The surface that the binder covers is a patch with two characters: a cluster of acidic side chains on neighboring strands, and beside it a greasy, proline-rich stretch of helix and loop. It belongs to a polymerase nucleotidyl transferase domain-containing protein from Thermofilaceae, and in enzymes of this family such acidic residues typically hold catalytic metal ions. The binder is a nanobody, a single antibody domain that reaches its target mainly through three loops, CDR1, CDR2 and CDR3.

Target sequence: MPEKSLSSAGVRLLRLDYGCVLEALKSYAERVVAKGALLVVLVGSLARGDYTAYSDADVLVVLESSDKKPHERIPDFLDPTLPVDVDPFVYTLDEITRLAYEGSRIVQEAVERGVLLAGSESVFARIKDAFCARRNLCTNS

Starting nanobody sequence: EVQLVESGGGLVQAGESLRLSCAASGSIFRIATMGWYRQPPGKQREGVAAIYIDGIKRYAESVKGRFAISKANAKNTVYLQMNSLRPEDTAVYYCKVLASNQKYWGQGTQVTVSS

A model of the two together, with the target as the first chain:
Amino acid sequence: MPEKSLSSAGVRLLRLDYGCVLEALKSYAERVVAKGALLVVLVGSLARGDYTAYSDADVLVVLESSDKKPHERIPDFLDPTLPVDVDPFVYTLDEITRLAYEGSRIVQEAVERGVLLAGSESVFARIKDAFCARRNLCTNS
Amino acid sequence: EVQLVESGGGLVQAGESLRLSCAASGSIFRIATMGWYRQPPGKQREGVAAIYIDGIKRYAESVKGRFAISKANAKNTVYLQMNSLRPEDTAVYYCKVLASNQKYWGQGTQVTVSS
């Protein structure tokens, strides 16, 4: 069990059951993929099992393409109805692949400890391959 | 580099009000969300309020009707108006900003509400 129960009747109203949060995040991710995203990966403290930092859920969202810059995409992927704040980090496949070659922290977190919530396992594998390639001057590792 | 500076905390009596401010400094661009979290003594940090770029606001049930979040975009500043304070509102209050595809936290400001 990676977590202690966070829910109880009437006394811990602000604590959330990790299983309930994860189920809500999976549902959110399925809706995001249904709108055209390639995949959604849980990263950050919840993915690491460090849910004592209770405050929010970091998700990586990968799109095929976008006519907006990364920071302009975030509002389209917020969902204030969820039982936990979702902090979406939204990139196109080309952008996240470039970040993977650069060894970016968000890609490192996604490939090392990320939880694929929804979307393409094969695209996720391609991102991981790009991240590993930087160790061999852009070859397989 | 972005730094968040909270202010406005202090010691007050139950029923009184405080207004917290959090100013984001540095080269910050396109703030998507700004929010307030708190850590009561001996407890886990919990969400209090958030304001989104489109103006939607979210509050914890325990503070609805008493607290109000707002922002001043020209100053990159978020505020938390805390009315009708109770001893259980005692906590370190933290500012969070999601901007430039990164998440930033402040160092916190103490709010103590005595009965």

Residues are numbered sequentially along each chain as shown, not by an antibody scheme. Nobody has measured binding here: the structures and the effects of every substitution are computed by a structure prediction model.

In the starting model, the binder's CDR3 brings Lys96 and Lys103 to the target's acidic cluster. Lys96 forms salt bridges with Asp56 and Asp87, and Lys103 with Asp56, Asp58 and Asp87. Between the two lysines, Leu98 rests against Ile74, Asp87 and Phe89, while Asn101 meets Phe89 and Tyr91. From CDR2, Arg58 pairs with Asp85 and its side chain hydrogen-bonds to the backbone of Leu82 and Val84. Tyr52, Ile53 and Ile56 cover Leu78, Pro75 and Pro80. CDR1 adds Arg30 on His71, Ala32 on Ile74 and Thr33 on Leu78. Each round below changes one or two binder residues in the working design, the best version so far.

Does Tyr52Leu + Ile56Leu weaken the interaction between the binder and the target? Yes, the interaction is predicted to weaken, so the working design stays as it is. Both residues sit in CDR2. Tyr52 lies on the target's Leu78 and Pro80 and hydrogen-bonds to Asp85, and Ile56 touches Pro80. The model offers no reliable placement for either leucine. Leucine cannot form a side-chain hydrogen bond, which may be part of the cost, though the pair hides each residue's share.

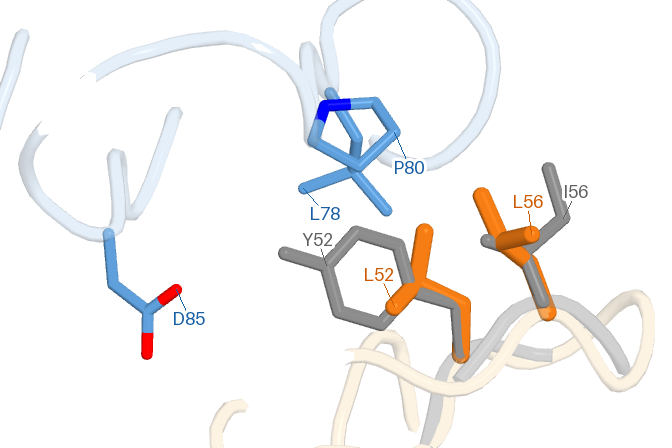
Close-up of Tyr52Leu + Ile56Leu laid onto the earlier design's pose, with the old side chains gray, the new ones orange, and the target's Leu78, Pro80 and Asp85 blue. In every panel, a dashed line is a polar contact in that particular model; some don't hold up in repeat predictions, and the text doesn't count them.

Is it correct to say that the Thr33Ile + Tyr52Asn variant outperforms the working design in binding the target? Incorrect; it is predicted to underperform, and neither substitution is kept. Thr33, in CDR1, sits against the target's Leu78, next to the ground covered by Tyr52. Neither new side chain settles into a trustworthy position. Asparagine is polar but lacks tyrosine's broad ring, so lost cover over Leu78 and Pro80 is a plausible reason. What Ile33 contributes cannot be told.

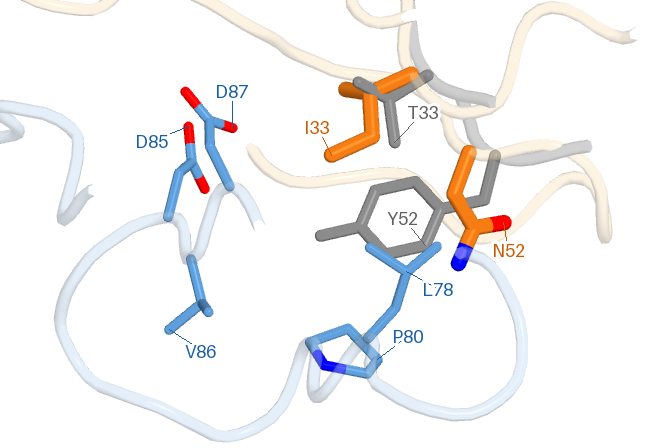
Close-up of Thr33Ile + Tyr52Asn, with the target's Leu78, Pro80, Asp85, Val86 and Asp87.

Does Phe29Lys + Lys96Asp do anything to binding at all? Yes, it is predicted to weaken it, and the working design is unchanged. Phe29, in CDR1, has no lasting contact with the target, whereas Lys96, in CDR3, bridges Asp56 and Asp87. The variant's contacts are too uncertain to read, but Asp96 would put a negative charge where the target is already negative, and repulsion is the likely problem.

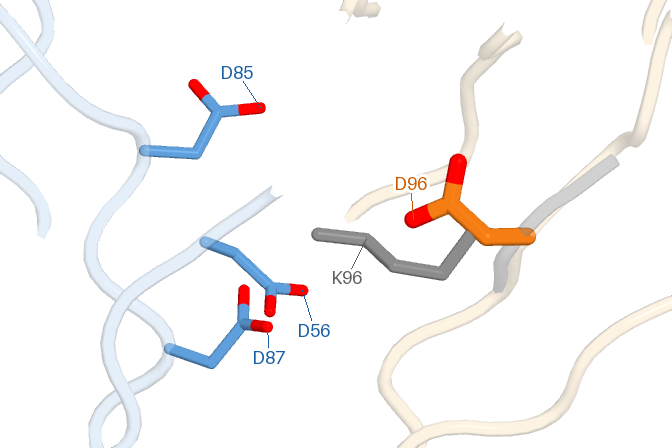
Close-up of Lys96Asp laid onto the earlier design's pose, with the target's Asp56, Asp85 and Asp87.

What does Ile56Leu + Lys96Val do to affinity for the target? It lowers it, according to the model, and both substitutions are dropped. Ile56 gives up its place on Pro80, and Lys96 its salt bridges to Asp56 and Asp87, with no dependable new contacts to report. Valine carries no charge, so it cannot answer the target's aspartates; that probably matters, although Leu56 may share the blame.

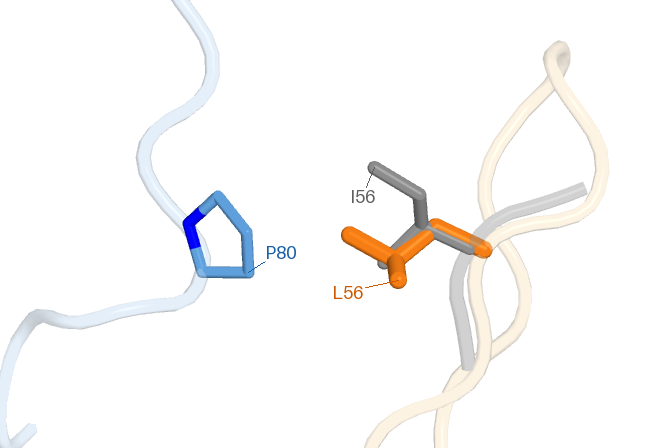
Close-up of Ile56Leu laid onto the earlier design's pose, with the target's Pro80.

Does Arg30Gly + Leu98Phe reduce binding to the target? Yes, a reduction is predicted, and the working design carries on without them. Arg30, in CDR1, lies on the target's His71, and Leu98, in CDR3, on Ile74, Asp87 and Phe89. The model is unsure where Phe98 goes. Glycine has no side chain with which to cover His71, which may hurt, but this round cannot say which of the two changes is responsible.

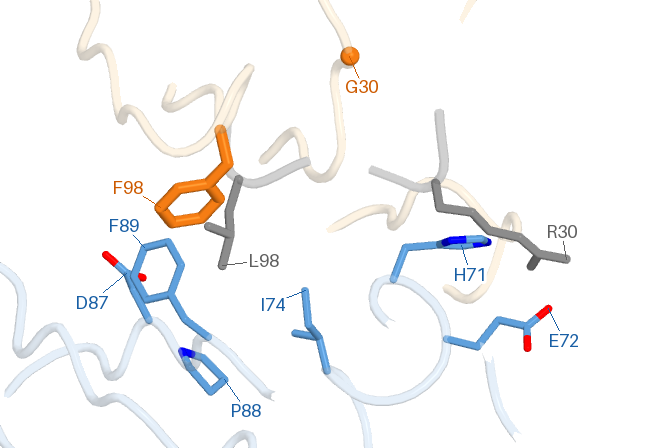
Close-up of Arg30Gly + Leu98Phe, with the target's His71, Glu72, Ile74, Asp87, Pro88 and Phe89.

How would you describe the impact of Tyr52Ser + Leu98Thr on binding? Negative, most likely, by the model's reckoning, so neither is carried forward. Tyr52 covers Leu78 and Pro80 and hydrogen-bonds to Asp85; Leu98 covers Ile74, Asp87 and Phe89. Both replacements are smaller or more polar, and neither is placed with any certainty. Less greasy surface against the target's hydrophobic residues is a reasonable explanation for the pair as a whole.

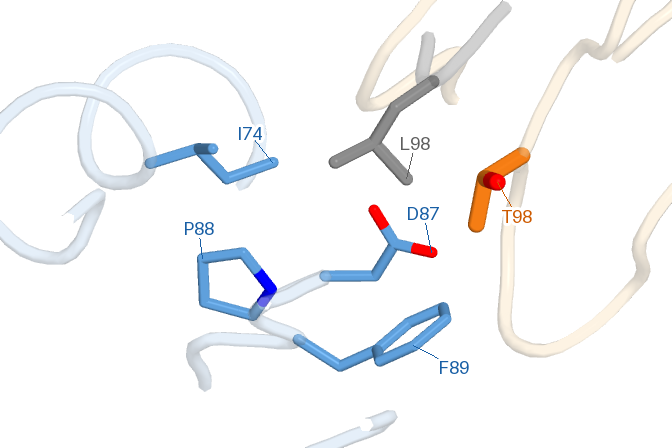
Close-up of Leu98Thr, with the target's Ile74, Asp87, Pro88 and Phe89.

Does Ile56Leu, on its own, weaken the interaction between the binder and the target? Yes, the prediction is a weaker interaction, and Ile56 stays. With nothing else altered, the loss belongs to this substitution. Ile56 rests on the target's Pro80, and the model cannot confidently say where Leu56 would rest. The two side chains are equally greasy and equal in size, so the difference presumably lies in shape: isoleucine branches right next to the backbone, leucine one carbon further out.

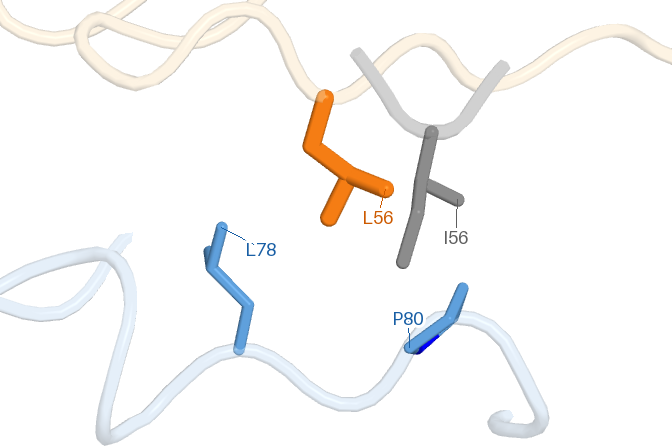
Close-up of Ile56Leu, with the target's Leu78 and Pro80.

Is it correct to say that Arg58Tyr + Lys103His beats the working design in binding the target? Incorrect; it is predicted to do worse, and both original residues remain. Arg58, in CDR2, pairs with Asp85 and holds the backbone of Leu82 and Val84, while Lys103, in CDR3, bridges Asp56, Asp58 and Asp87. No firm contacts emerge for the replacements. Tyrosine is neutral and histidine mostly so at neutral pH, so the likely common thread is positive charge lost opposite aspartates.

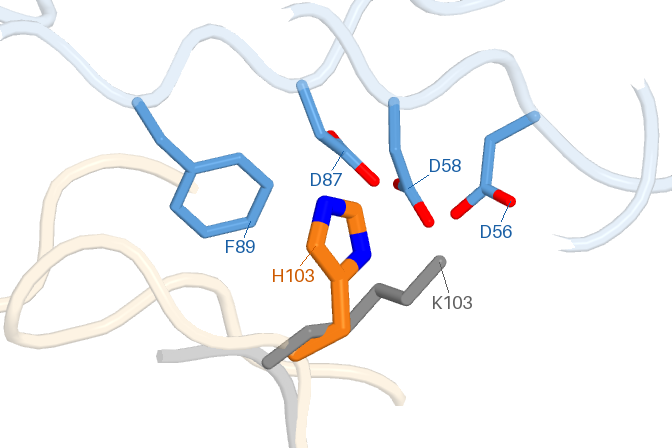
Close-up of Lys103His laid onto the earlier design's pose, with the target's Asp56, Asp58, Asp87 and Phe89.

Does Phe29Ser + Lys103Leu do anything to binding? Yes, it weakens it in the prediction, and the working design is retained. Phe29 has no steady partner on the target to lose, while Lys103 has three aspartates. The new side chains have no well-defined positions. Leucine leaves those aspartates without a charged partner, which is the simpler explanation, though Ser29 is not cleared.

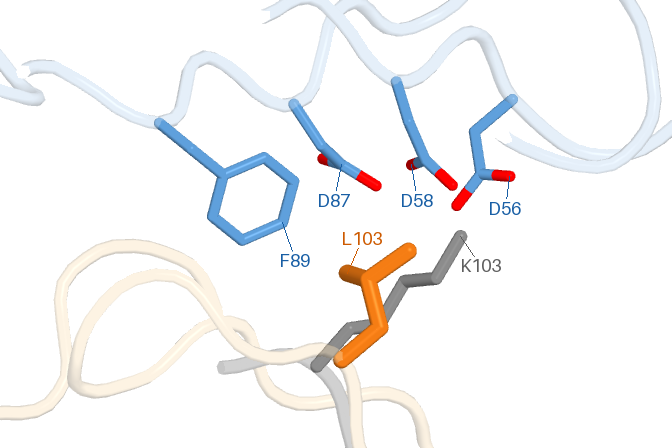
Close-up of Lys103Leu laid onto the earlier design's pose, with the target's Asp56, Asp58, Asp87 and Phe89.

What does Gln102Ile + Lys103Arg do to affinity for the target? It lowers it, on the model's account, and the pair is rejected. Gln102, in CDR3, only grazes the target's Phe89, and Lys103 keeps its bridges to Asp56, Asp58 and Asp87. Arginine preserves the positive charge, so charge alone does not account for this result. The contacts of the variant are unresolved, and either Ile102 or the bulkier Arg103 could be at fault.

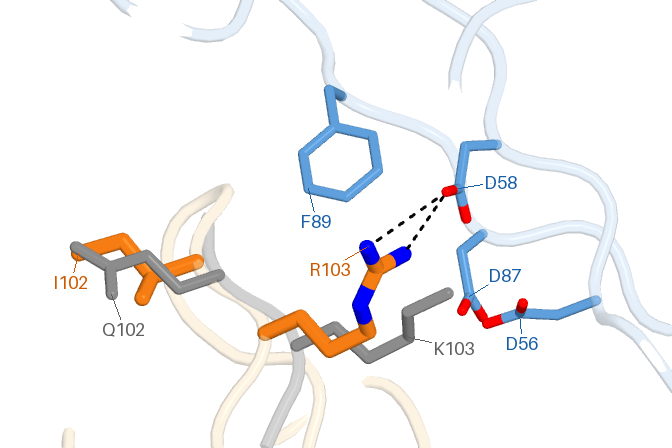
Close-up of Gln102Ile + Lys103Arg, with the target's Asp56, Asp58, Asp87 and Phe89.

Does Phe29Ile + Ser100Asp reduce binding to the target? No, the model expects it to increase, and both substitutions enter the working design. Phe29, without a steady target contact before, gives way to an isoleucine that rests on His71. In CDR3, position 100 has only a marginal touch on His71, as serine and as aspartate alike. The new contact from Ile29 may explain the gain, but the two changes arrive together and Asp100 could contribute.

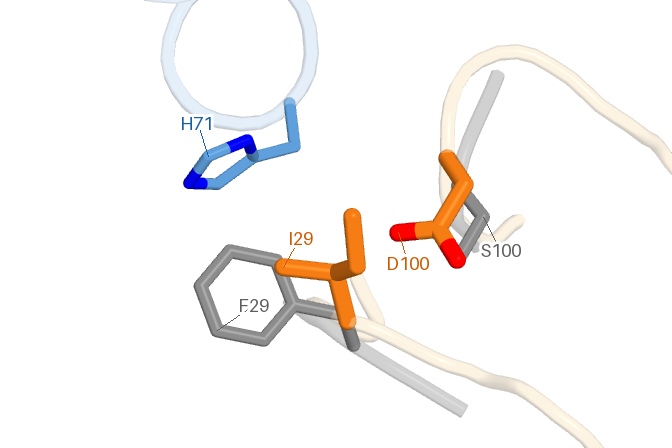
Close-up of Phe29Ile + Ser100Asp, with the target's His71.

How would you describe the impact of Lys96His on binding? Strongly negative, most likely; the predicted loss is large, and Lys96 is kept. This substitution stands alone, so the loss is its own. Lysine's salt bridges to Asp56 and Asp87 are replaced by nothing the model can place reliably. Histidine is shorter and mostly uncharged at neutral pH, which probably makes it a poor partner for two aspartates.

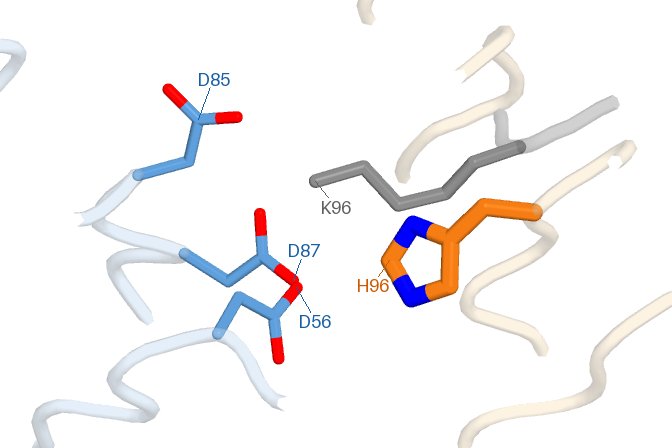
Close-up of Lys96His, with the target's Asp56, Asp85 and Asp87.

Does Arg30Tyr weaken the interaction between the binder and the target? Yes, and by a wide margin in the prediction, so Arg30 remains. In the working design, this CDR1 residue lies on His71 and also forms a salt bridge with Glu72. Tyrosine cannot form that bridge, and its own position is unclear. Its bulky ring may fit poorly here, but the contacts do not establish why the penalty is so large.

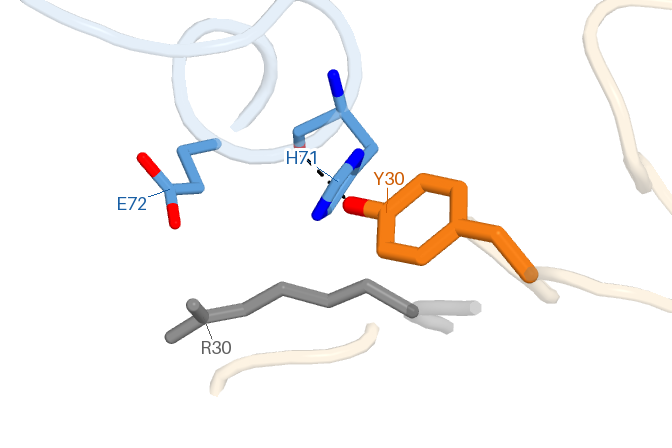
Close-up of Arg30Tyr, with the target's His71 and Glu72.

Is it correct to say that Tyr52Met + Leu98Asn outperforms the working design? Incorrect; it is predicted to fall far behind, and neither change is adopted. Tyr52 covers Leu78 and Pro80, and Leu98 covers Ile74, Asp87 and Phe89. The model leaves both newcomers without a dependable position. Methionine is greasy but not aromatic, and asparagine is polar where leucine meets hydrophobic neighbors; either mismatch could contribute.

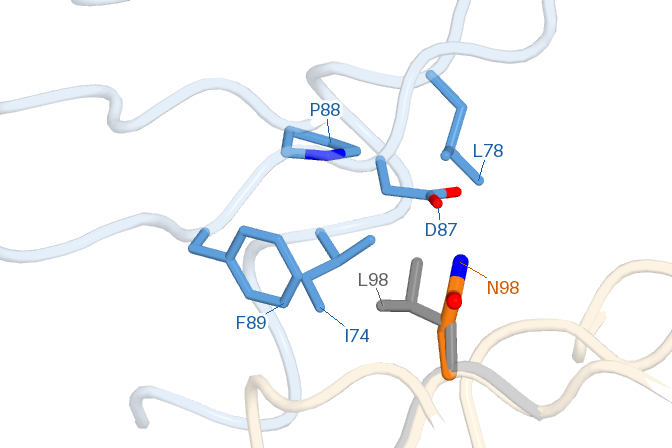
Close-up of Leu98Asn laid onto the earlier design's pose, with the target's Ile74, Leu78, Asp87, Pro88 and Phe89.

Does Leu98Phe, alone this time, do anything to binding? Yes, it is predicted to strengthen it, and Phe98 joins the working design. Leucine's contacts with Ile74, Asp87 and Phe89 all survive, and Pro88 is added. A larger, aromatic side chain plausibly covers more of this greasy surface. The same substitution loses beside Arg30Gly, but the rest of the design also differs between the two rounds, so glycine is a suspect and no more.

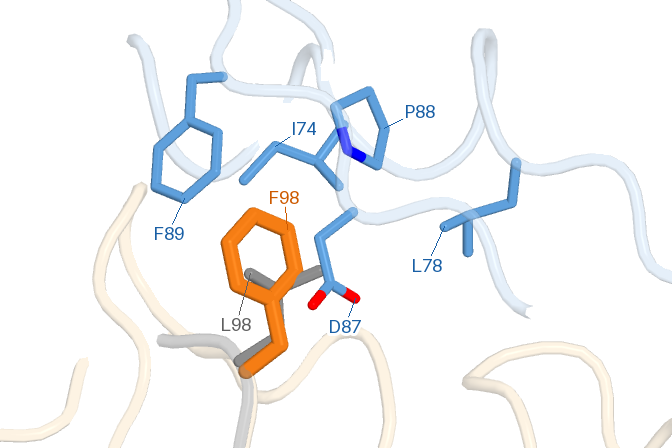
Close-up of Leu98Phe, with the target's Ile74, Leu78, Asp87, Pro88 and Phe89.

What does Arg30Ser + Ile56Thr do to affinity for the target? It raises it, the model predicts, and both substitutions are carried forward. Ser30 still rests on His71, and Thr56 still rests on Pro80. Threonine branches next to the backbone as isoleucine does, which may help it keep that place. The contacts therefore barely change, and they do not show where the improvement comes from or which substitution supplies it.

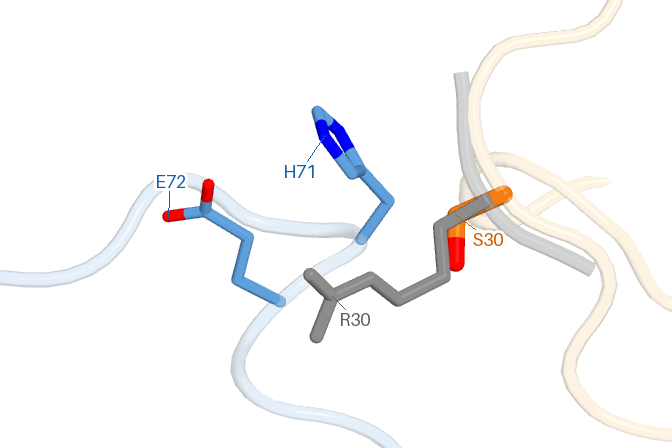
Close-up of Arg30Ser, with the target's His71 and Glu72.

That last version is the best of all. It carries Phe29Ile, Arg30Ser, Ile56Thr, Leu98Phe and Ser100Asp, and it is predicted to bind far better than the starting nanobody.

Final nanobody sequence: EVQLVESGGGLVQAGESLRLSCAASGSIISIATMGWYRQPPGKQREGVAAIYIDGTKRYAESVKGRFAISKANAKNTVYLQMNSLRPEDTAVYYCKVFADNQKYWGQGTQVTVSS

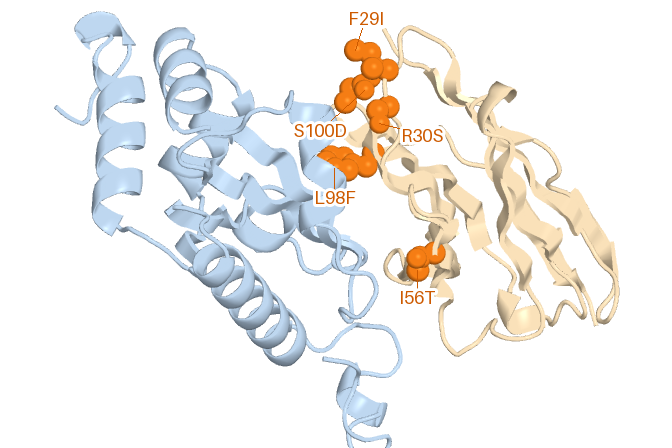
The whole final complex, with the target pale blue, the binder pale orange, and the side chains that differ from the start shown as orange spheres.

What, then, does this target want from a binder? First, the predictions favor positive charge facing the acidic cluster. Lys96 is the clearest case: histidine alone is very costly, and aspartate and valine fail in company. Lys103 also looks worth keeping, since histidine, leucine and even arginine lose there, though always alongside another change. Arg58 holds Asp85 and nearby backbone; its only replacement, tyrosine, loses in a pair.

Second, they favor snug, mostly greasy cover beside that charge. Position 98 suits a large hydrophobic side chain, with phenylalanine better than leucine in the later design, while threonine and asparagine appear only in losing pairs. Tyr52 seems best left as tyrosine, as leucine, asparagine, serine and methionine all lose, again never tested alone. At position 56, facing Pro80, leucine is a poor choice by itself, whereas threonine is accepted together with Ser30.

Third, the edge near His71 favors modest side chains: Ile29 and Ser30 both arrive in improving pairs, while Tyr30 alone is very harmful. Since Ser30 is accepted, a charge at position 30 does not appear essential. The things to avoid are negative or neutral side chains at position 96, small polar ones at position 98, and the assumption that a similar residue is a safe swap. Tyr37, Ile53 and Asn101 also touch the target but are never varied, so their importance remains open.